Interviewer: The target is a CdiI C-terminal domain-containing protein, with this sequence: MGLQASIDIQFSQDLSPKDIVIKLINSGWKIDFEGCVTFIMPTDIDDYDWKTLKYSDFKLEEFINFHSDENNLGIVLVSSNNIGGEFLIYSGWMSFSLSINRVYLSSDTKIVDFSFYLEKLRPFTKMIKVSSIQCELTY
The starting minibinder is: NKKEKLFSFRVFLNDDVKIEKVDAKLSEDGNSARIKIELKGDQTYDIELKREKDGDKTKRTATITDSDGDKETEELN

A model of the two together, with the target as the first chain:
């Protein structure tokens, strides 16, 4: 139980989950958080079974190639100052949980600074066709 | 312990989605926030998130105004 914040993005373009994660990385999001990569393999996605490897042991190309075009994908990504969280990427949409070094407009009132995150996502959303973006804060 | 939605808003975009600028401001008393999203082609969304106390309860609303002046308000929780 606790404060949860998320950004859900719906796509109006036919892109596979692995194509989406490649575009996120190319737009500046990093897989390396404090020397580790955290991800979900295709066989584990339905159980949300996150795995962690040292960055030196992780092979991004192998991870990507293990996924078929239909496989959903889970990965932790961070942007500048290690601000980020969990990305769950599906065919046609993704959910980003703002769990790592969350940025607030006010920590006293727990109003999340969604503008910060939308700006960090902007290079990515400029690469694809997006039909909607939903920002949500729950407790 | 069930979750309570504190704030939520959704922006619908055309096929050629280009977010040009995003800005947010918090009110001085911390009970409201305003998020402005500017899209290519002079389209905008102005989102106002408010909370107010009603006795022991908190009322939360989200109001979205687009550049055509169309406005939607949602009560949350």
């Amino acid at each position: 139980m606790g404060l949860q914040a998320s950004i859900d993005i719906q796509f109006s373009q036919d892109l596979s989950p692995k194509d989406i994660v490649i575009k996120l990385i190319n737009s500046g999001w990093k897989i390396d958080f404090e020397g580790c990569v955290t991800f979900i393999m295709p066989t584990d996605i339905d159980d949300y079974d996150w795995k962690t490897l040292k960055y030196s042991d992780f092979k991004l190309e192998e991870f990507i190639n293990f996924h078929s075009d239909e496989n959903n994908l889970g990965i932790v990504l961070v942007s500048s100052n290690n601000i980020g969280g969990e990305f769950l990427i599906y065919s046609g949409w993704m959910s980003f949980s703002l769990s790592i070094n969350r940025v607030y407009l006010s920590s006293d009132t727990k109003i999340v600074d969604f503008s910060f995150y939308l700006e960090k996502l902007r290079p990515f959303t400029k690469m694809i066709k997006v039909s909607s973006i939903q920002c949500e804060l729950t407790y | 312990n069930k979750k309570e939605k504190l704030f939520s808003f959704r922006v619908f975009l055309n096929d050629d989605v280009k977010i040009e600028k995003v800005d947010a401001k918090l009110s001085e008393d911390g009970n409201s926030a305003r998020i402005k999203i500017e899209l290519k082609g002079d389209q905008t969304y102005d989102i106002e998130l408010k909370r107010e106390k009603d006795g022991d309860k908190t009322k939360r609303t989200a109001t979205i105004t687009d550049s055509d002046g169309d406005k939607e308000t949602e009560e949350l929780n």

Designer: All structures and outcomes here are computed, so each verdict reflects a prediction rather than a measurement.

Interviewer: What happens when the binder takes F7->K, R10->T and D15->N?

Designer: The predicted effect is negative. In the starting binder's first strand, F7 lies against target I111 and L137, while R10 hydrogen-bonds to target Q134. D15, in a loop, is peripheral. Losing an aromatic ring and a long polar side chain could both hurt, but the variant has no reliable placement to inspect.

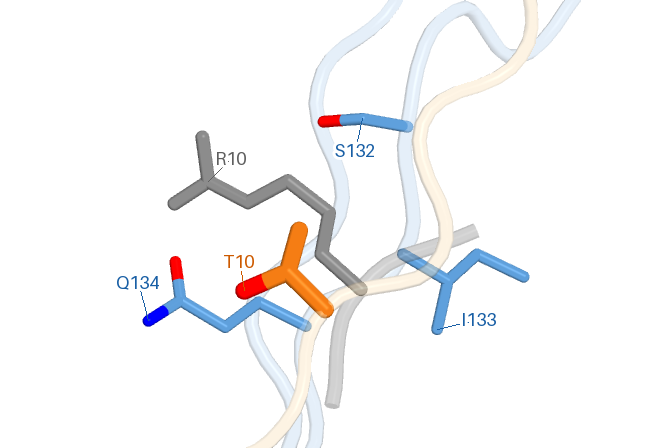
R10->T near target S132, I133 and Q134, with the old side chain gray, the new one orange and target residues blue. Only one of the repeated predictions is pictured each time, with dashes for its possible hydrogen bonds; a bond that most other predictions lack is treated as absent in the text.

Interviewer: What about F12->Y, D15->E and E20->K?

Designer: That variant is a poorer predicted binder. Binder F12 rests on target S132, while D15 and E20 only graze the target. The new binding arrangement is uncertain, and no single swap can be blamed.

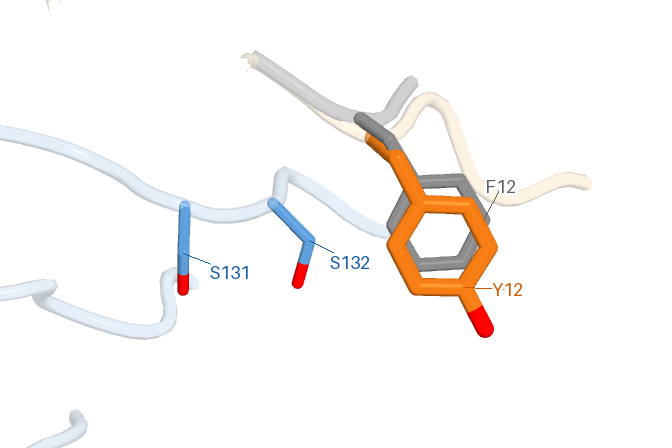
F12->Y beside target S131 and S132.

Interviewer: How do F7->Y, L13->N and A24->V fare?

Designer: Together they are predicted to weaken binding, with no dependable pose. Binder F7 originally meets target I111 and L137, L13 meets target V130 and I133, and A24 meets target L105. Putting polar asparagine against hydrophobic partners may be costly, though that swap isn't isolated.

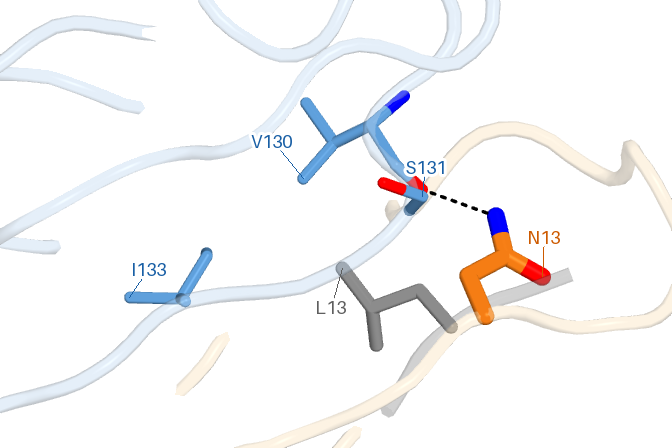
L13->N with target V130, S131 and I133.

Interviewer: And D23->N alone?

Designer: The predicted effect is negative. Binder D23, in the second strand, only brushes target S115. The swap removes a charge while keeping a similar shape, and the old contact doesn't explain why the variant cannot be placed with confidence.

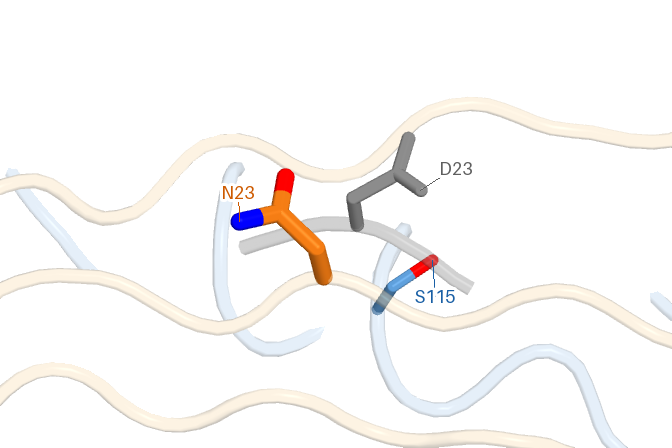
D23->N near target S115, with the variant laid onto the earlier design's pose.

Interviewer: What do K3->I and E20->N do?

Designer: They are predicted to weaken binding. Binder K3 sits loosely by target Q4, T138 and Y139, and E20 by target R122. Both swaps remove charges at the interface's fringe, but without a trustworthy pose the cause stays open.

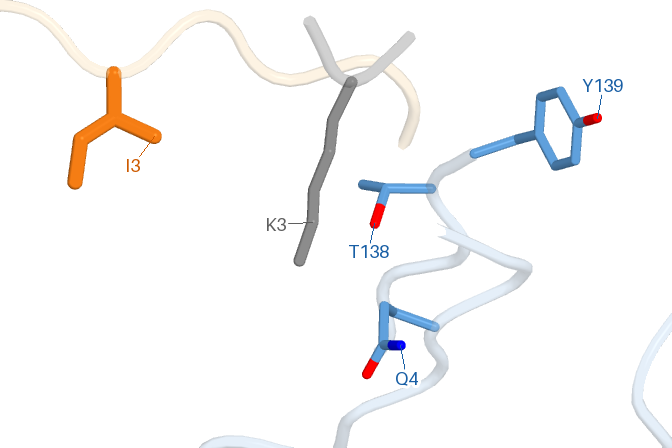
K3->I near target Q4, T138 and Y139, with the variant superimposed on the earlier pose.

Interviewer: How about K21->V?

Designer: It makes a poorer predicted binder. Binder K21, in the second strand, hardly reaches target E119. Valine might forfeit a weak attraction between opposite charges, although the variant's placement is too uncertain to show that.

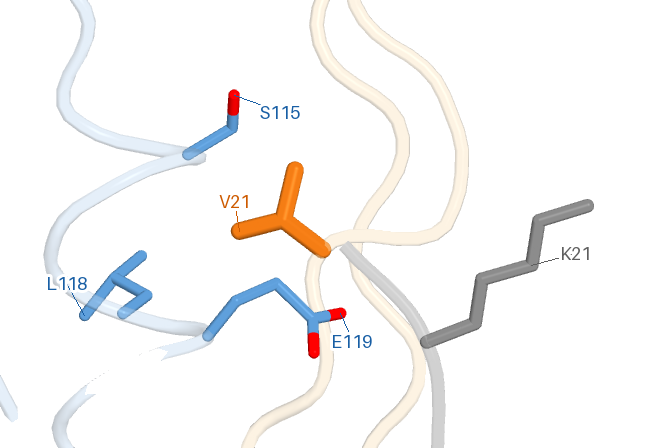
K21->V near target S115, L118 and E119, with the variant overlaid on the earlier pose.

Interviewer: Suppose the swaps are F9->R, D23->Q and L26->I.

Designer: The predicted effect is negative, so the starting design remains the running best. Binder F9 nestles against target F114 and C135, L26 against target L105 and S106, and D23 is marginal. A charge at hydrophobic position 9 is a plausible problem, but no convincing complex emerges to separate the swaps.

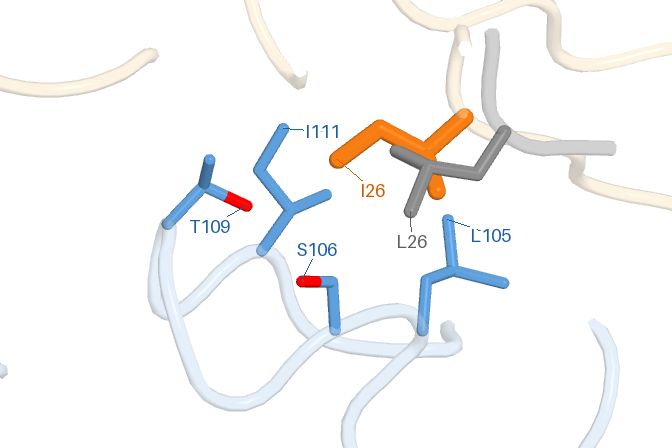
L26->I among target L105, S106, T109 and I111.

Interviewer: What comes of F12->Y with G30->Q?

Designer: The pair is predicted to strengthen binding greatly and becomes the running best. Binder Y12 rests on target S132, as phenylalanine did. In a binder loop, G30 scarcely met the target, whereas Q30 reaches target S106 with a hydrogen bond and also bonds to target T109 through backbone. Binder L13 and A33 lose contact with target I133 and I111, respectively. The new polar anchor may explain the gain, but neither swap is tested alone.

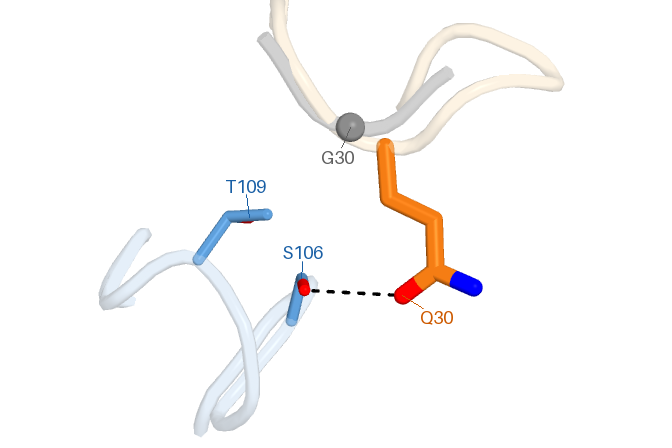
G30->Q with target S106 and T109.

Interviewer: With those swaps carried forward, what does S8->E do?

Designer: It gives a much poorer predicted binder, with no reliable pose. Binder S8 hydrogen-bonds to target Q134 and E136. Glutamate is longer and brings negative charge beside the target's own glutamate, so repulsion is a reasonable inference.

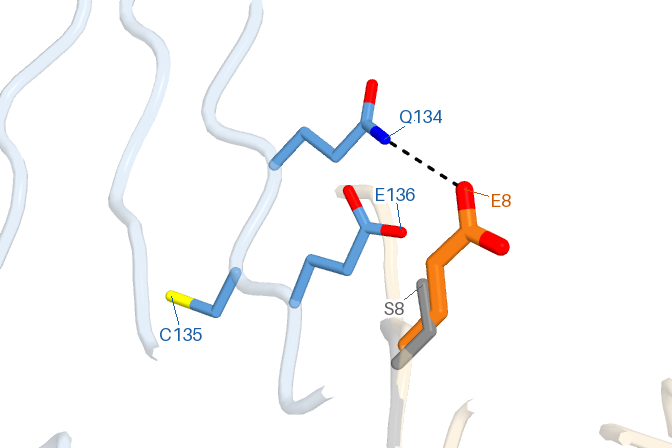
S8->E facing target Q134, C135 and E136.

Interviewer: And F9->L?

Designer: The predicted effect is strongly negative. Binder F9 pairs its backbone with target C135 and sets its ring against target F114 and C135. Leucine is hydrophobic too, yet the variant's placement becomes uncertain, which suggests that the ring's size or flat shape matters.

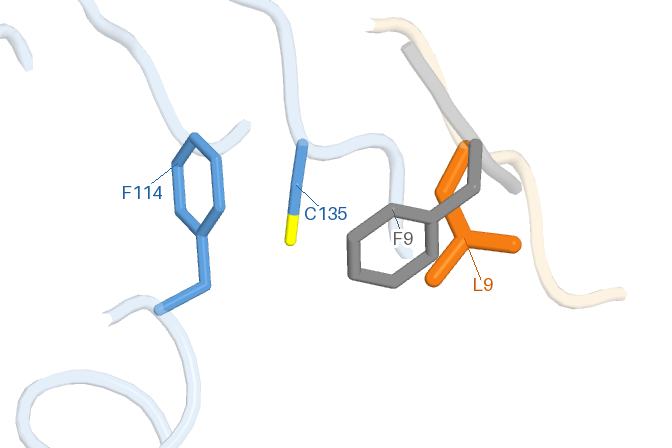
F9->L next to target F114 and C135.

Interviewer: How does R10->Q with K18->E compare?

Designer: It is predicted to weaken binding. Binder R10 hydrogen-bonds to target S132 and Q134, while glutamine merely leans on Q134. Binder E18 still touches target K126 but lacks lysine's hydrogen bond to the backbone of target I128. Binder S8 also loses its hydrogen bonds. A new salt bridge from binder D16 to target K129 and restored packing by binder L13 apparently don't compensate.

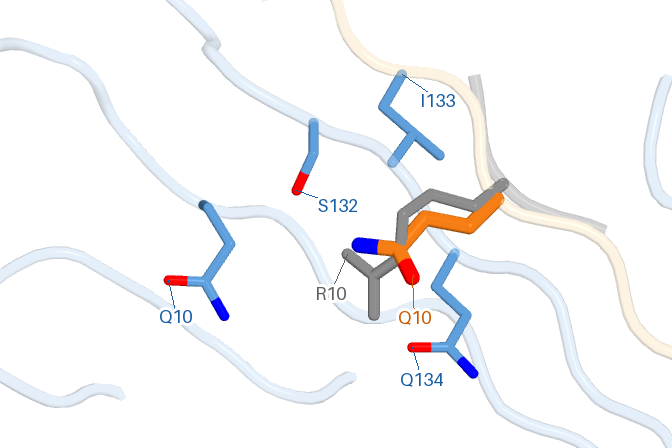
R10->Q with target Q10, S132, I133 and Q134.

Interviewer: What about F7->Y by itself?

Designer: This is a better predicted binder, and it becomes the running best. Like phenylalanine, binder Y7 lies against target I111 and L137 and pairs its backbone with L137. Tyrosine keeps the ring and adds a hydroxyl, but the unchanged contacts don't explain the gain.

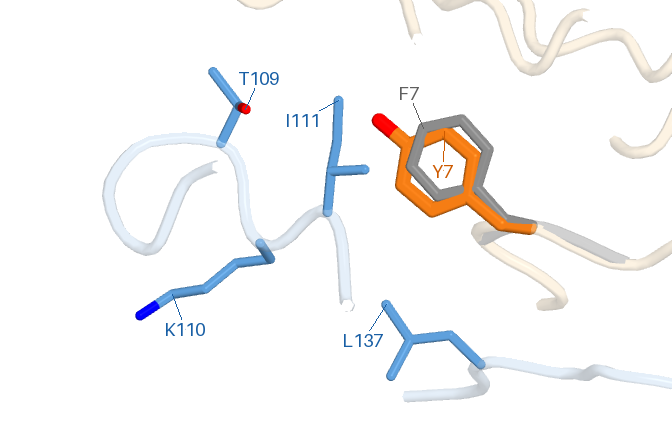
F7->Y with target T109, K110, I111 and L137.

Interviewer: Does K2->M change anything?

Designer: The predicted effect is about neutral, and the swap isn't kept. Binder K2, near the chain's start, only skims target Y139, and methionine finds no lasting partner. This position seems to contribute little.

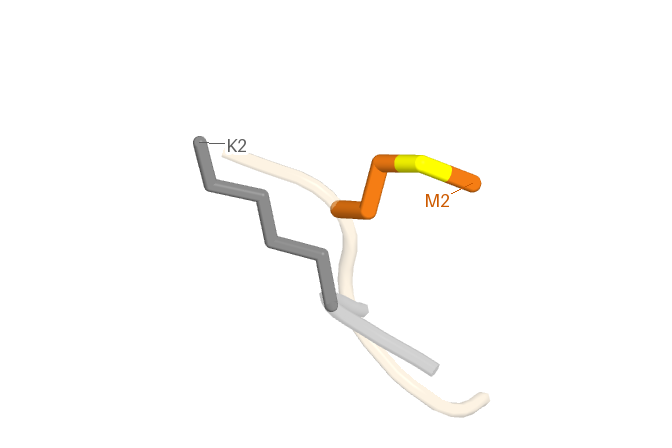
K2->M, with no target residue close enough to draw.

Interviewer: What happens with K3->R, V22->A and Q30->K?

Designer: They are predicted to strengthen binding, and all three pass into the running best. Binder K3 was marginal, but R3 lies against target M1, Q4, T138 and Y139, hydrogen-bonding to Q4, T138 and the backbone of target G2. Arginine's broad, donor-rich tip suits this meeting of the target's two ends.

Binder A22 keeps valine's contacts with target S115, L118 and E119. Binder K30 gives up glutamine's hydrogen bonds but forms a salt bridge with target D108 and rests on target T109. Elsewhere, binder A24 gains a backbone hydrogen bond to target S115 and binder I37 reaches target L118, while binder I19 leaves target R122. Perhaps the smaller alanine lets the sheet settle closer, but the credit can't be divided.

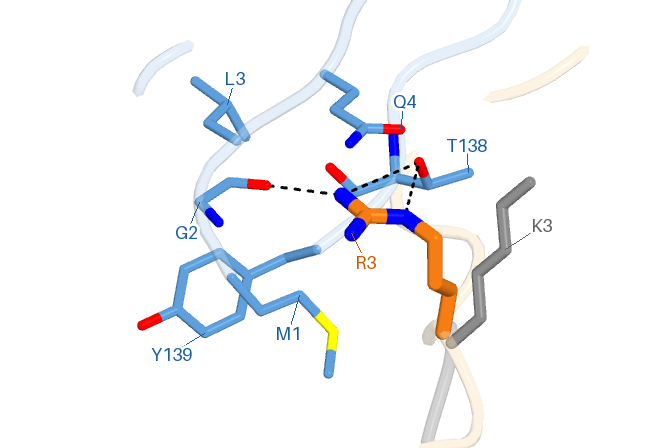
K3->R among target M1, G2, L3, Q4, T138 and Y139.

Interviewer: On that background, how does S8->E fare together with I19->L?

Designer: The predicted effect is negative. Binder E8 still hydrogen-bonds to target Q134, but serine's bond to target E136 gives way to a close approach of like charges. Binder L19 settles against target L118 and R122, where isoleucine had little contact, and binder A24 loses its bond to target S115. Repulsion fits both variants carrying E8, despite the added packing here.

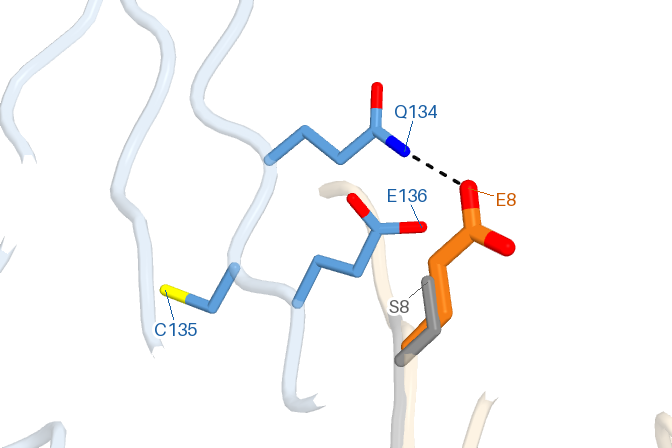
S8->E alongside target Q134, C135 and E136.

Interviewer: And R3->K, Y7->F and K18->E?

Designer: That variant is a far poorer predicted binder. Of arginine's network, binder K3 retains only a hydrogen bond to target Q4. Binder F7 keeps tyrosine's contacts but undoes an earlier gain. Binder E18 again lacks the bond to target I128. Binder E20 also loses its salt bridge to target K126, and binder S8 its bond to target E136. Some packing appears elsewhere, but the polar losses probably outweigh it.

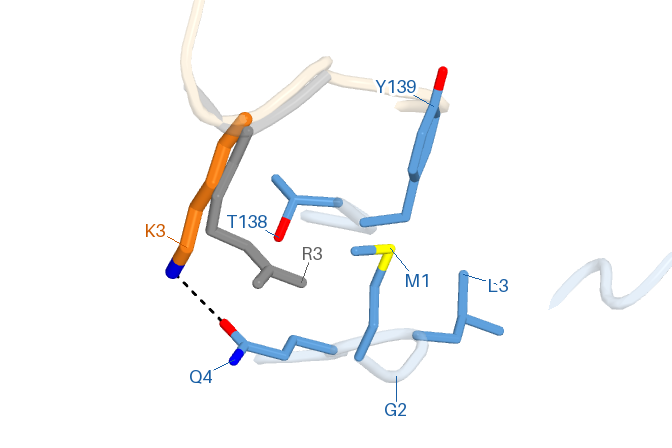
R3->K with target M1, G2, L3, Q4, T138 and Y139.

Interviewer: What do E4->A, I19->M and E20->D give?

Designer: They are predicted to weaken binding. Binder A4 preserves the backbone pairing with target Y139, and M19 gains packing against target L118 and R122. The shorter binder D20 trades glutamate's salt bridge to target K126 for a backbone hydrogen bond with target R122. That lost bridge may matter, though the swaps aren't separated.

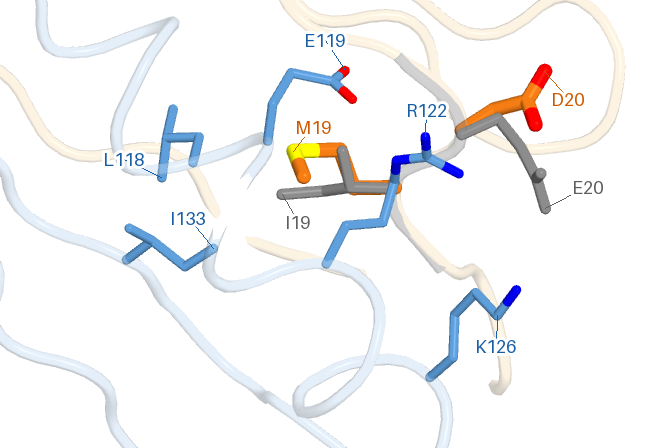
I19->M and E20->D near target L118, E119, R122, K126 and I133.

Interviewer: Which design comes out best overall?

Designer: The one carrying K3->R, F7->Y, F12->Y, V22->A and G30->K relative to the start. It is a far better predicted binder, with a confidently modelled interface.

Its sequence is: NKREKLYSFRVYLNDDVKIEKADAKLSEDKNSARIKIELKGDQTYDIELKREKDGDKTKRTATITDSDGDKETEELN

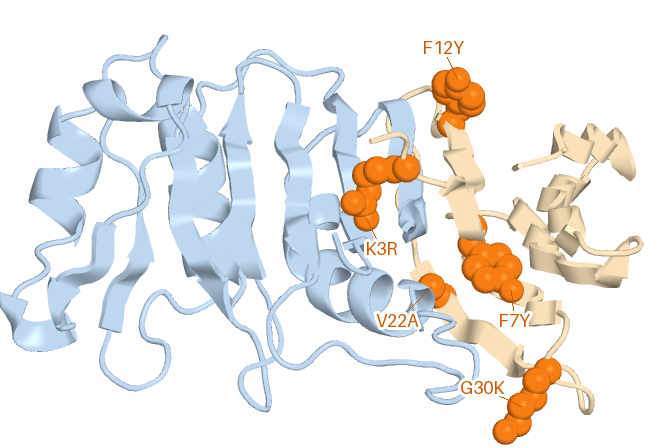
The whole final complex, with the target pale blue, the binder pale orange and side chains that differ from the start as orange spheres.

Interviewer: So what does this target want from a binder?

Designer: The predictions favor a strand, binder residues 4 to 13, whose backbone pairs along target S131 to Y139. Its side chains alternate in character: tyrosine at 7 against target I111 and L137, small polar serine at 8 for target Q134 and E136, phenylalanine at 9 by target C135, and arginine at 10 for target S132 and Q134. Binder K5 supplies a salt bridge to target E136, L13 covers target V130, and Y12 rests on target S132.

Around that strand, they favor long, charged side chains: binder R3 at the target's ends, K18 by target I128, E20 opposite target K126 and K30 opposite target D108. Small alanines at binder 22 and 24 fit against the target's surface around S115 and L118. These preferences are less certain, because they rest on combined swaps or on contacts alone.

The clearest things to avoid are glutamate at binder position 8 and leucine in place of the ring at 9. Variants with glutamate at 18 or extra packing at 19 also fare worse in the predictions, though always alongside other swaps. Even at lightly contacting binder 21 and 23, removing the charge is predicted to weaken binding of the starting design, so a position with little contact isn't necessarily free to change.